# Dressing a Nanobody for an Acyl Carrier Protein

Let's begin with one serine. In acyl carrier proteins, the serine of the Asp-Ser-Met motif carries the phosphopantetheine arm that holds the growing acyl chain. Here it sits at the start of a helix, with an acidic neighbor on one side and greasy residues on the other.

Our target is the acyl carrier protein of a Gemmatimonadota bacterium, possibly one domain of a longer protein. Our binder is a nanobody. Whenever I describe an effect on binding, the claim comes from a model that predicts structures; nobody has tested it at the bench.

Target sequence: MHTSRSEIIARVRDFLQENFLYMHTNFQLGDDDGLLDKGVIDSMGIVEVISFIEAEFGVQALEEEVSQQNFGSLSAIARFVAEKQSLVTA

Starting nanobody sequence: EVQLLESGGGLVQPGGSLRLSCAASGRISSDSIMAWFRQAPGKERELVSEIKGDGSTNYADSVKGRFTISRDNSKNTLYLQMNSLKPEDTAVYYCNALAIVYGDFNLYWGQGTLVTVSS

Predicted starting complex, target first:
């Protein structure tokens, strides 16, 4: 089963908005905005995002896969999830 | 690559103190965020404390005033001073680093060290 990148981005954005950005009034997170640079994510934030993604999309993030390349932006997360879903179904 | 090695856990009576250490191998920049998490049996892992690159700290409400996080960049080591320990503090304590290298980051976990607080 494949979730589109746009849908993955939307679900992760909603999660971040509800859990981390609700106190930053009128701040809008763009698809390619750096999550660390914008202060959206810290140690607790990345742990919660990983748990959300694993539960929501049925994928597993290995410790060595948690990096800027894979988790640095909404777009990066969406690519990572889509690739992991393809491996599970293939 | 970074490896994190915790030490200092053990059995202690309520009201006692322990100091946890986490030695990092490899380079961790001063900009990196380091943290302690803990997980009690049957519970979710929770943040205990974190220390950011600018020196700012954050603590879980349950440990404020009792625990102190610190880091020594010259020794590449993270510490957690735990005072006035309670049975509720019993858990495996994990060292965590969000290591920043050349604008990238990686997340590392230690193996954990058990802290048991019992009468």
């Amino acid at each position: 089963m494949h979730t589109s990148r746009s849908e993955i981005i939307a679900r992760v954005r909603d999660f971040l908005q509800e859990n981390f950005l609700y106190m930053h009034t009128n701040f809008q997170l763009g698809d390619d905005d750096g999550l660390l640079d914008k202060g959206v994510i810290d140690s607790m934030g990345i742990v919660e995002v990983i748990s959300f993604i694993e539960a929501e999309f049925g994928v597993q993030a290995l410790e060595e896969e948690v990096s800027q390349q894979n988790f640095g932006s909404l777009s990066a997360i969406a690519r990572f999830v889509a690739e992991k879903q393809s491996l599970v179904t293939a | 690559e970074v490896q994190l090695l915790e030490s200092g856990g053990g059995l202690v009576q309520p009201g006692g103190s322990l100091r946890l250490s986490c030695a990092a191998s490899g380079r961790i920049s001063s900009d990196s965020i380091m943290a302690w998490f803990r997980q009690a049996p049957g519970k979710e892992r929770e943040l205990v404390s974190e220390i950011k690159g600018d020196g700012s700290t954050n603590y879980a409400d349950s440990v404020k005033g009792r625990f102190t996080i610190s880091r020594d960049n010259s020794k590449n080591t993270l510490y957690l001073q735990m005072n006035s320990l309670k049975p509720e503090d019993t858990a495996v304590y994990y060292c965590n680093a969000l290591a920043i290298v050349y604008g990238d980051f990686n997340l590392y976990w230690g193996q954990g060290t058990l802290v048991t607080v019992s009468s």

Residues are counted straight along each chain, not by an antibody scheme. The serine is the target's Ser43, beside Asp42. Around them lie Leu36, Met44, Ile46 and Val47, then a second patch of Val66, Ser67, Gln68 and Phe71. The binder's CDR3 covers much of this surface, CDR1 and CDR2 sit near Asp42, and framework residues Phe37, Leu47 and Trp109 add contacts along the helix.

Each variant is compared with the parent, meaning the best design so far.

## Ile33Pro and Glu50Leu

The first variant swaps Ile33Pro in CDR1 and Glu50Leu in CDR2. Predicted affinity falls, and the parent stays. In the parent, both side chains lie against the target's Asp42, Glu50 doing so despite its matching negative charge. The model finds no dependable placement for the variant, so there are no new contacts to read. Proline's rigid ring may disturb the CDR1 loop, but the two swaps cannot be separated.

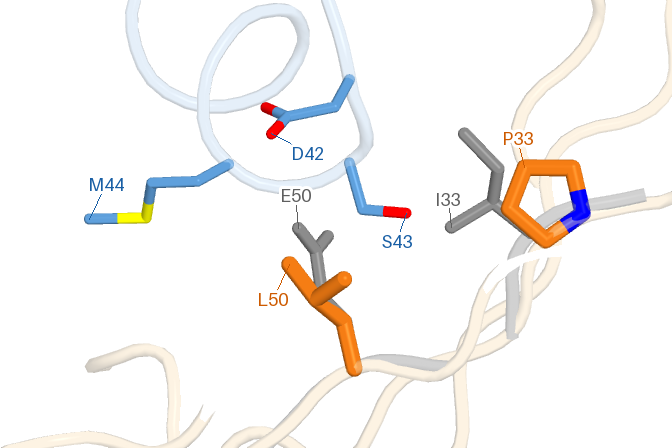
Ile33Pro and Glu50Leu laid onto the earlier design's pose, with old side chains gray, new ones orange, and target residues Asp42, Ser43 and Met44 blue. Throughout, dashed lines are the polar contacts of just the one model drawn; the text follows the consensus of the predictions, so the two can differ.

## Ile33Pro, Asp104Gly and Leu107Val

This variant combines Ile33Pro with two CDR3 swaps, Asp104Gly and Leu107Val. The modelled interface deteriorates, and the parent is kept. Before the change, Asp104 rests on the target's Gln68, while Leu107 packs against Ile46 and Val66 and pairs backbone to backbone with Val66. Afterward the binder has no settled position. Glycine and valine both offer less side chain than what they replace, a plausible cost, though Ile33Pro may matter as much.

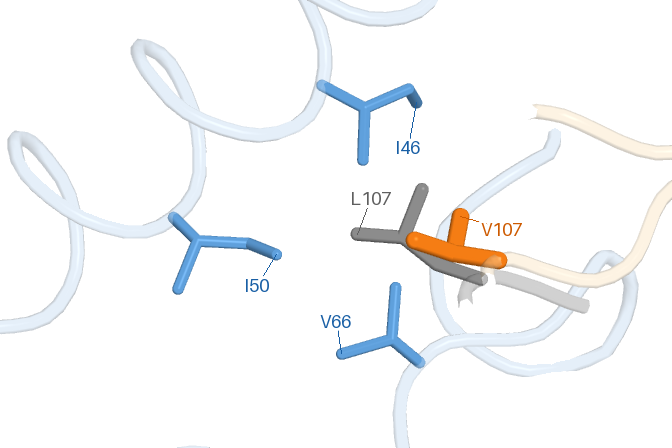
Leu107Val in close-up, with target residues Ile46, Ile50 and Val66.

## Ala35Val

Now a single swap in CDR1: Ala35Val. It is computed to be unfavorable, so alanine stays. In the parent, Ala35 only grazes the target's Ser43. With valine, the predicted complex loses its definition. The likeliest reading is crowding, since valine is bulkier, but without a reliable pose that remains a guess.

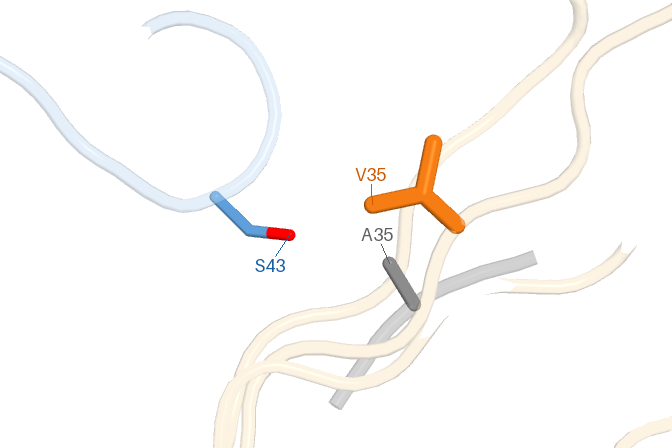
Ala35Val in close-up, with target residue Ser43.

## Ile33Val

Position 33 returns, this time alone, as Ile33Val. Predicted affinity falls here too, and isoleucine remains. Its parent contact is with the target's Asp42. Valine is also branched and hydrophobic, but one carbon smaller, so lost reach may contribute. The model offers no trustworthy arrangement in which to check that.

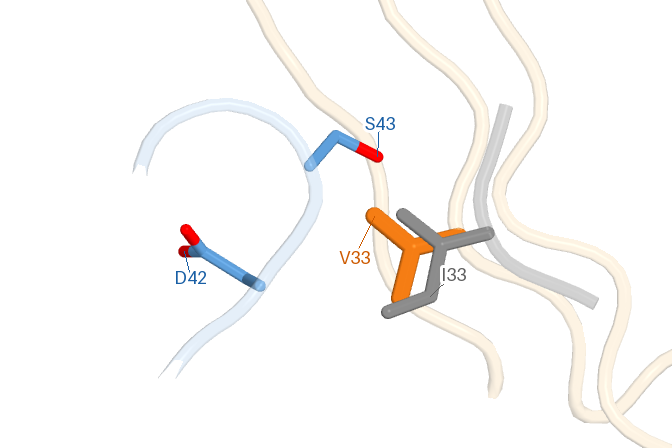
Ile33Val in close-up, with target residues Asp42 and Ser43.

## Leu98Tyr

In CDR3, Leu98 packs on the target's Leu36, and this variant makes the swap Leu98Tyr. The modelled interface deteriorates; the parent stands. Leucine meeting leucine is a simple hydrophobic match. Tyrosine brings a larger ring and a polar hydroxyl, which may suit that spot poorly. Again the prediction does not commit to a pose, so the new contacts are unknown.

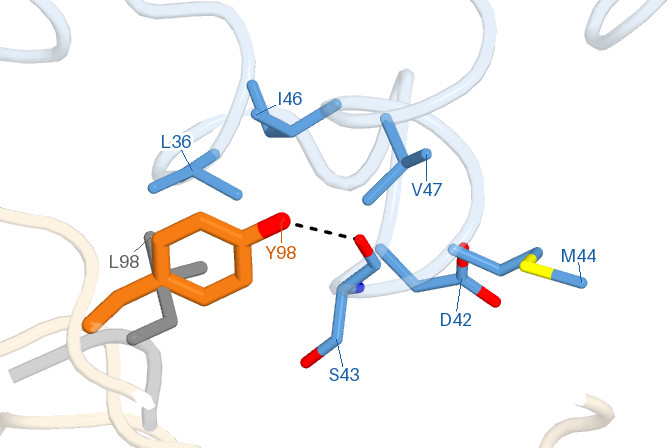
Leu98Tyr in close-up, with target residues Leu36, Asp42, Ser43, Met44, Ile46 and Val47.

## Asn96Tyr, Gly103Thr and Phe105Asn

Three CDR3 swaps arrive together: Asn96Tyr, Gly103Thr and Phe105Asn. The combination is computed to be unfavorable, and none is carried forward. In the parent, Asn96 hydrogen-bonds to the target's Ser43, and Gly103 lies at the edge of Gln68. Phe105 does far more, covering Leu36, Ser67, Gln68 and Phe71 and pairing its backbone with that of Gln68. Trading an aromatic ring for a polar amide probably costs hydrophobic contact, but the variant has no well-defined pose and cannot assign blame.

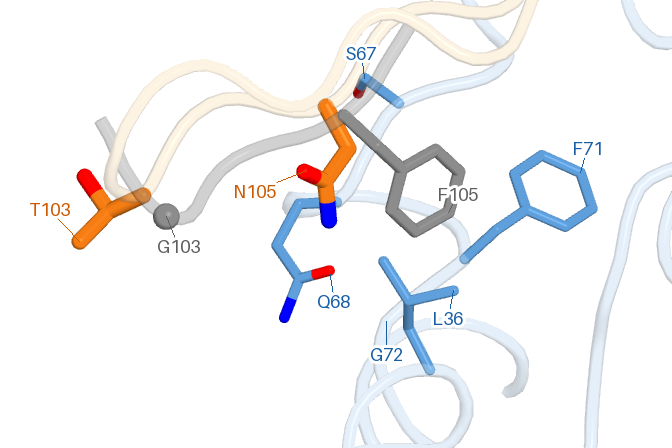
Phe105Asn and Gly103Thr laid onto the earlier design's pose, with target residues Leu36, Ser67, Gln68, Phe71 and Gly72.

## Phe105Trp

The same aromatic position is now changed alone: Phe105Trp. The modelled interface improves, and this variant becomes the parent. Trp105 keeps all of phenylalanine's contacts and adds the target's Ile46 and Val66. Its backbone also makes a second hydrogen bond to Gln68. Elsewhere, Leu98 gains Ser43, while Ile33 loses Asp42, Asp104 loses its packing on Gln68, and Leu107 loses Ile46. The simplest inference is that a larger aromatic surface covers more of this greasy patch, outweighing those losses.

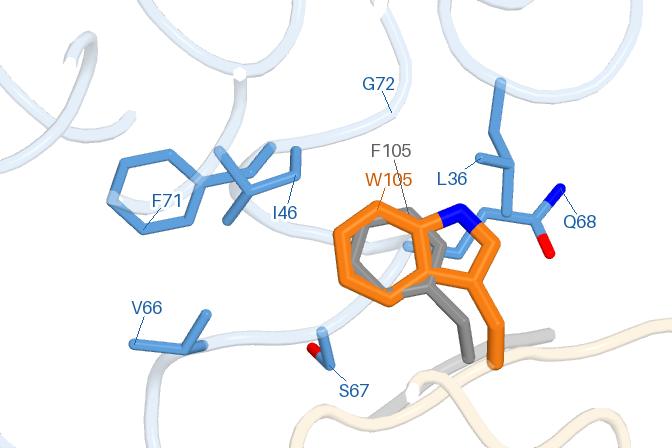
Phe105Trp in close-up, with target residues Leu36, Ile46, Val66, Ser67, Gln68, Phe71 and Gly72.

## Ser29Asp and Leu107Met

With Trp105 in place, the next variant pairs Ser29Asp in CDR1 with Leu107Met in CDR3. Predicted affinity rises, and both swaps join the parent. Position 29 has no lasting contact with the target before or after. Met107 keeps leucine's packing on Val66 and the paired backbone bond there, and also packs on Ile46. Methionine's longer side chain may explain that reach. The contacts point toward position 107, but nothing here isolates it from Ser29Asp.

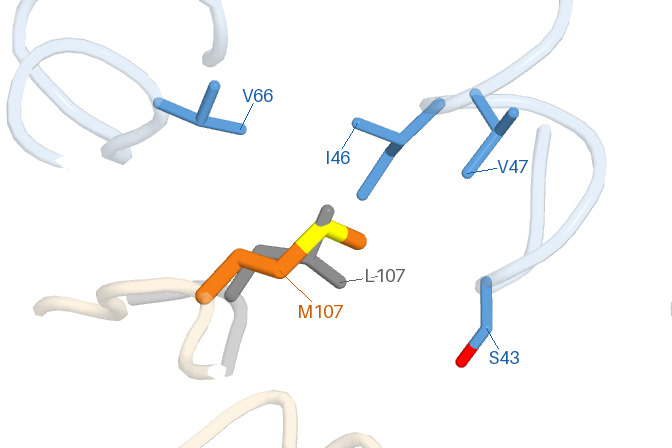
Leu107Met in close-up, with target residues Ser43, Ile46, Val47 and Val66.

## Asn96Asp and Leu98Ser

Two CDR3 neighbors change next: Asn96Asp and Leu98Ser. Predicted affinity falls sharply, and the parent is unchanged. Asn96 now has only a light touch on the target's Ser43, while Leu98 packs on Leu36, Ser43 and Ile46. The model no longer places the binder with any certainty. Serine is small and polar, so losing leucine's hydrophobic surface is one likely cost; the share owed to Asn96Asp is unknown.

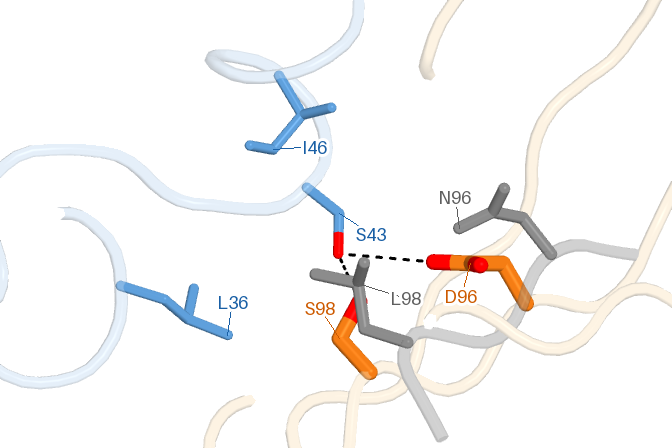
Leu98Ser and Asn96Asp in close-up, with target residues Leu36, Ser43 and Ile46.

## Asn106Ser

Here CDR3 carries one swap, Asn106Ser. Predicted affinity holds level, so the parent keeps its asparagine. Both side chains merely skim the target's Val66 and Ser67. Nearby, Asp104 gains packing and a hydrogen bond on Gln68, yet the prediction registers no overall benefit. With so little contact at 106, a small polar replacement is plausibly easy to absorb.

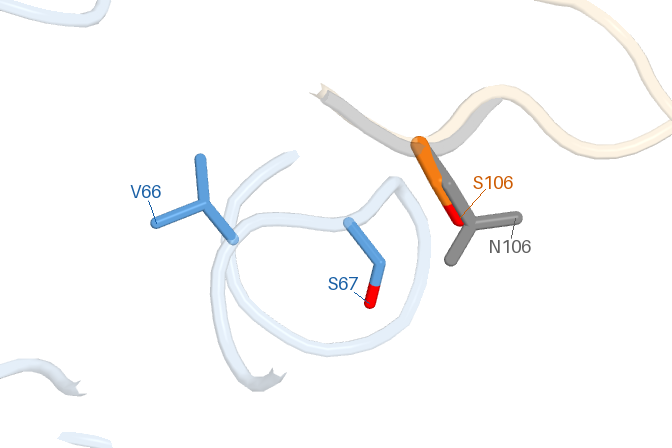
Asn106Ser in close-up, with target residues Val66 and Ser67.

## Gly103Gln, Asp104Glu and Asn106Tyr

This variant enlarges three CDR3 side chains: Gly103Gln, Asp104Glu and Asn106Tyr. The modelled interface is essentially unchanged, and none of the swaps is kept. Gln103 stays at the margin of the target's Gln68, as glycine did. Glu104 now packs on Gln68, and Tyr106 on Ser67, where their predecessors made only light contact. Perhaps these polar surfaces return little for the added size, though opposing effects could also cancel.

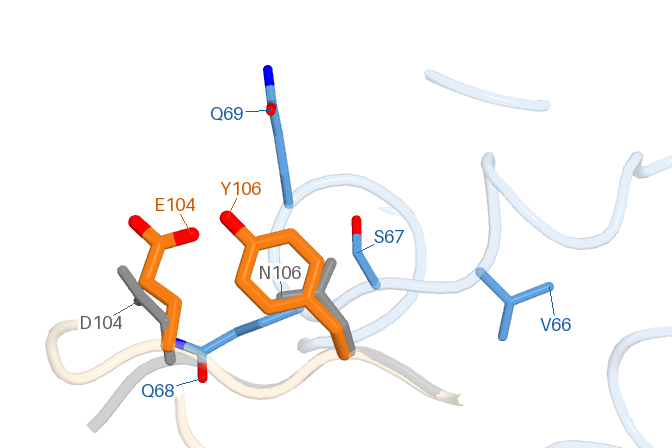
Asn106Tyr and Asp104Glu in close-up, with target residues Val66, Ser67, Gln68 and Gln69.

## Asn106Gly and Met107Leu

Two adjacent CDR3 swaps come together: Asn106Gly and Met107Leu. The pair is computed to be strongly unfavorable, and Met107 stays in the parent. Leu107 still packs on the target's Ile46 and Val66, but its paired backbone bond with Val66 is gone. Gly106 touches only Val66. Leu98 trades Ser43 and Ile46 for Asp42, even as Ile33 gains Asp42 and Asn96 regains a hydrogen bond to Ser43. Since Leu107 held that backbone bond in earlier parents, glycine's flexibility is a reasonable suspect, not a proven one.

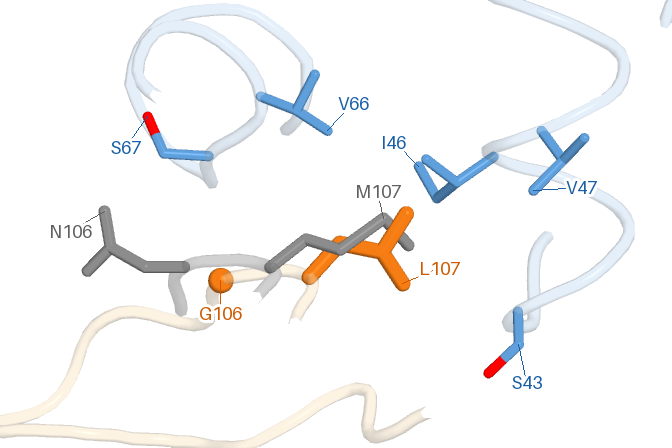
Met107Leu and Asn106Gly in close-up, with target residues Ser43, Ile46, Val47, Val66 and Ser67.

## Asn96Ala

Asn96 is now tested alone, with Asn96Ala. Predicted affinity drops by a large margin, and asparagine remains. The parent's light touch on the target's Ser43 disappears, and Ala96 has no steady contact. Alanine cannot hydrogen-bond through its side chain, which may matter beside a serine. Still, the visible loss is small for so large an effect, and the contacts do not fully explain it.

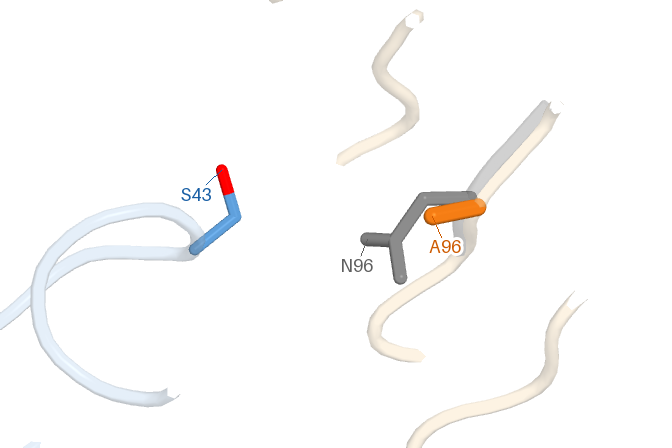
Asn96Ala in close-up, with target residue Ser43.

## Gly103Pro

Further along CDR3 comes Gly103Pro. The prediction barely moves, and glycine stays. Pro103 remains just within touch of the target's Gln68. Leu98 loses its packing on Ser43, and Trp105 loses the extra hydrogen bond its backbone makes to Gln68, though the paired backbone bond survives. The likely inference is that the interface can spare these contacts.

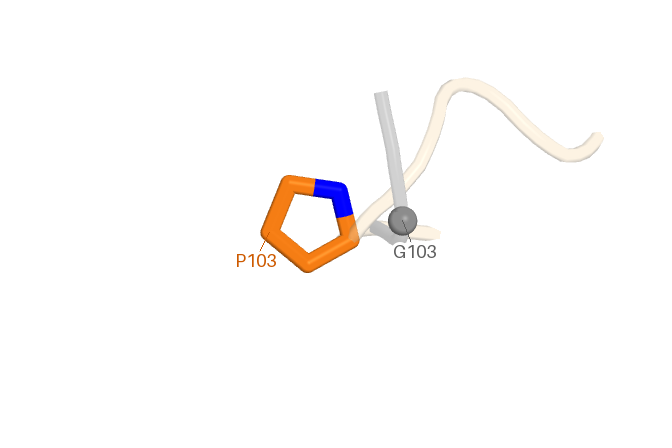
Gly103Pro in close-up, with no target residue close enough to be drawn.

## Val101Arg

Next is a CDR3 position without a lasting target contact, and the swap is Val101Arg. Predicted affinity is about the same, so valine is retained. Arg101 also makes no steady contact. Despite its size and positive charge, the new side chain probably sits too far from the target's surface to matter much.

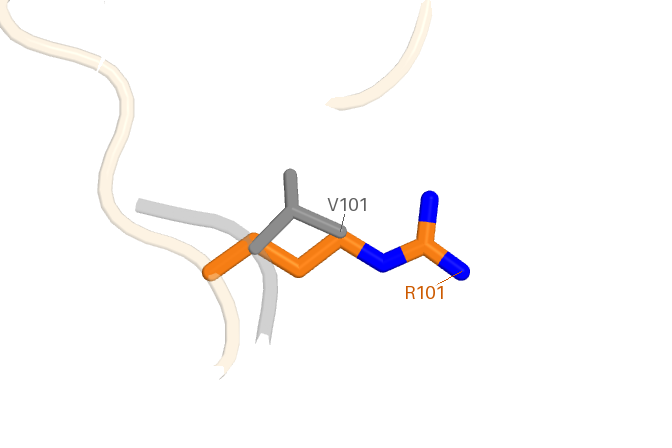
Val101Arg in close-up, with no target residue close enough to be drawn.

## Glu50Tyr

CDR2 returns with a single swap, Glu50Tyr. The modelled interface deteriorates badly, and glutamate stays. In the parent, Glu50 packs on the target's Asp42 and hydrogen-bonds to Ser43. Tyr50 manages only a slight touch on Asp42. The lost bond to Ser43 is a likely part of the cost, and it seems to outweigh any relief from removing glutamate's negative charge beside Asp42.

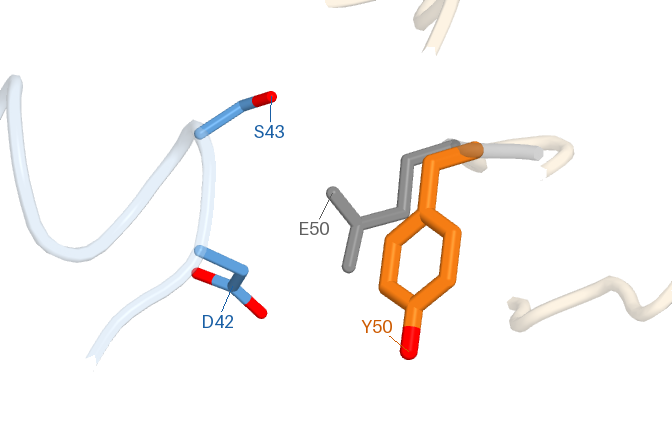
Glu50Tyr in close-up, with target residues Asp42 and Ser43.

## Glu50Arg and Ile100Leu

The next variant reverses the charge with Glu50Arg and adds Ile100Leu in CDR3. Predicted affinity falls, and neither swap is adopted. Arg50 does form a salt bridge with the target's Asp42, but glutamate's packing there and its hydrogen bond to Ser43 vanish. Leu100 also gives up a faint contact with Leu36. Charge pairing alone apparently does not replace what Glu50 provides, although Ile100Leu may share the cost.

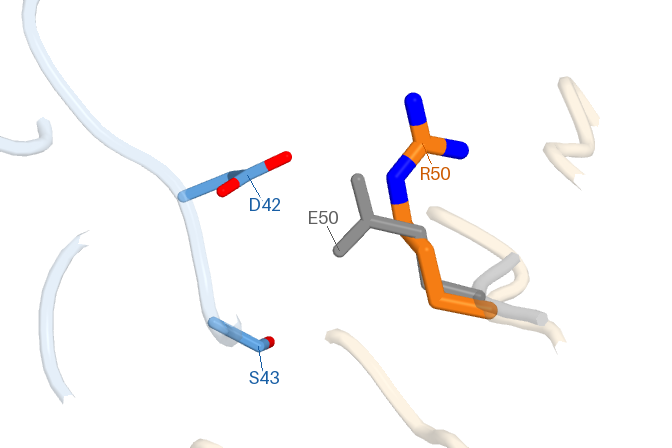
Glu50Arg in close-up, with target residues Asp42 and Ser43.

## Asp104Thr and Trp105Phe

Now Asp104Thr appears beside Trp105Phe, both in CDR3. The combination is computed to be far less favorable, and Trp105 stays. Thr104 gains packing on the target's Gln68, and Met107 gains Val47. Phe105 keeps most of tryptophan's contacts, including the paired backbone bond, but loses Val66 and the extra backbone bond to Gln68. The smaller ring is a plausible cause, in keeping with Phe105Trp, though Asp104Thr could contribute.

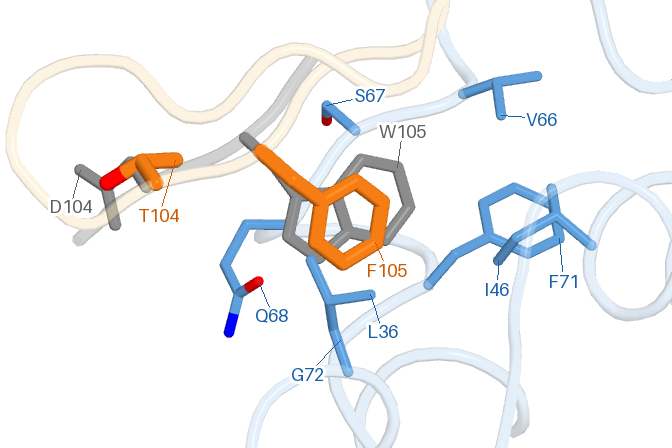
Trp105Phe and Asp104Thr in close-up, with target residues Leu36, Ile46, Val66, Ser67, Gln68, Phe71 and Gly72.

## Lys52Phe, Asn58Ile and Leu98Ile

This variant joins two CDR2 swaps, Lys52Phe and Asn58Ile, to Leu98Ile in CDR3. The modelled interface improves, and all three are carried forward. Positions 52 and 58 had no steady contact; now Phe52 packs on the target's Asp42, and Ile58 just reaches it. Ile98 keeps Leu36 and Ser43 but gives up Ile46. Ile33 gains Leu36, and Glu50 adds a hydrogen bond to Ser43's backbone, while Trp105 loses its extra backbone bond to Gln68. Added hydrophobic surface in CDR2 may help, but no single swap can claim the gain.

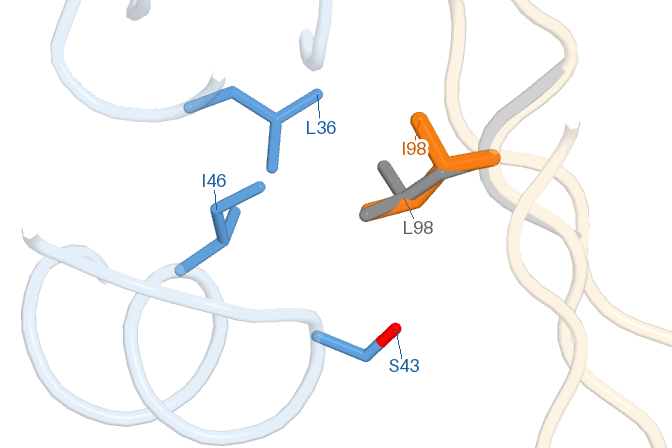
Leu98Ile in close-up, with target residues Leu36, Ser43 and Ile46.

## The best design

That last variant is the best overall, with a predicted affinity far above the starting design's. It carries Ser29Asp, Lys52Phe, Asn58Ile, Leu98Ile, Phe105Trp and Leu107Met.

Final nanobody sequence: EVQLLESGGGLVQPGGSLRLSCAASGRIDSDSIMAWFRQAPGKERELVSEIFGDGSTIYADSVKGRFTISRDNSKNTLYLQMNSLKPEDTAVYYCNAIAIVYGDWNMYWGQGTLVTVSS

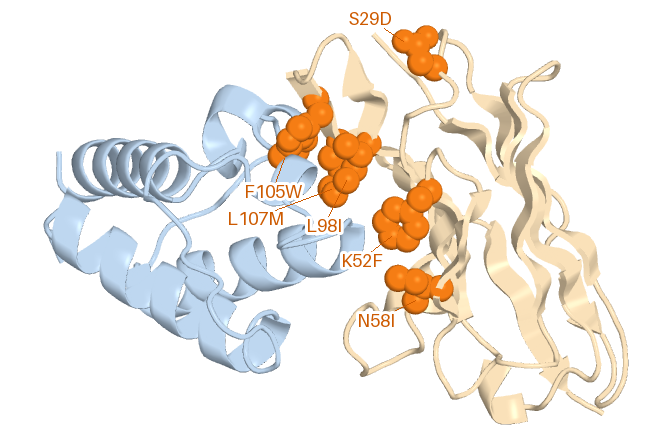
The whole final complex, with the target pale blue, the binder pale orange, and side chains that differ from the start shown as orange spheres.

## What this target wants from a binder

The predictions favor a broad aromatic anchor at 105. Tryptophan spans the target's Leu36, Ile46, Val66, Ser67, Gln68 and Phe71; its gain over phenylalanine is isolated, and the return to phenylalanine, alongside Asp104Thr, fares much worse. At 107, they favor a long hydrophobic side chain that reaches Ile46 and Val66 while the backbone pairs with Val66. Methionine fits that description, though its benefit was never isolated.

At 98, a medium-sized aliphatic residue suits Leu36 and Ser43. Leucine and isoleucine both appear in successful parents, tyrosine alone is unfavorable, and serine fails in company.

Around Ser43, polarity counts. Asn96 is worth keeping, because alanine alone is costly. So is Glu50: tyrosine alone is very unfavorable, and leucine and arginine also lose ground in combinations. An acid beside Asp42 looks like a mistake on charge alone, but its hydrogen bonding to Ser43 may repay it.

In CDR1, the predictions favor leaving Ile33 and Ala35 alone; valine is unfavorable at each, and both combinations with Ile33Pro do poorly. In CDR2, hydrophobic side chains at 52 and 58 look promising beside Asp42, but they were tested only together and with Leu98Ile.

Positions 101, 103 and 106 tolerate certain changes without predicted gain, so they are poor places to seek affinity, and glycine at 106 deserves caution. Phe37, Leu47 and Trp109 contact the target throughout, but no variant tests them. Above all, the predictions favor covering the greasy patches while preserving the polar contacts at Ser43.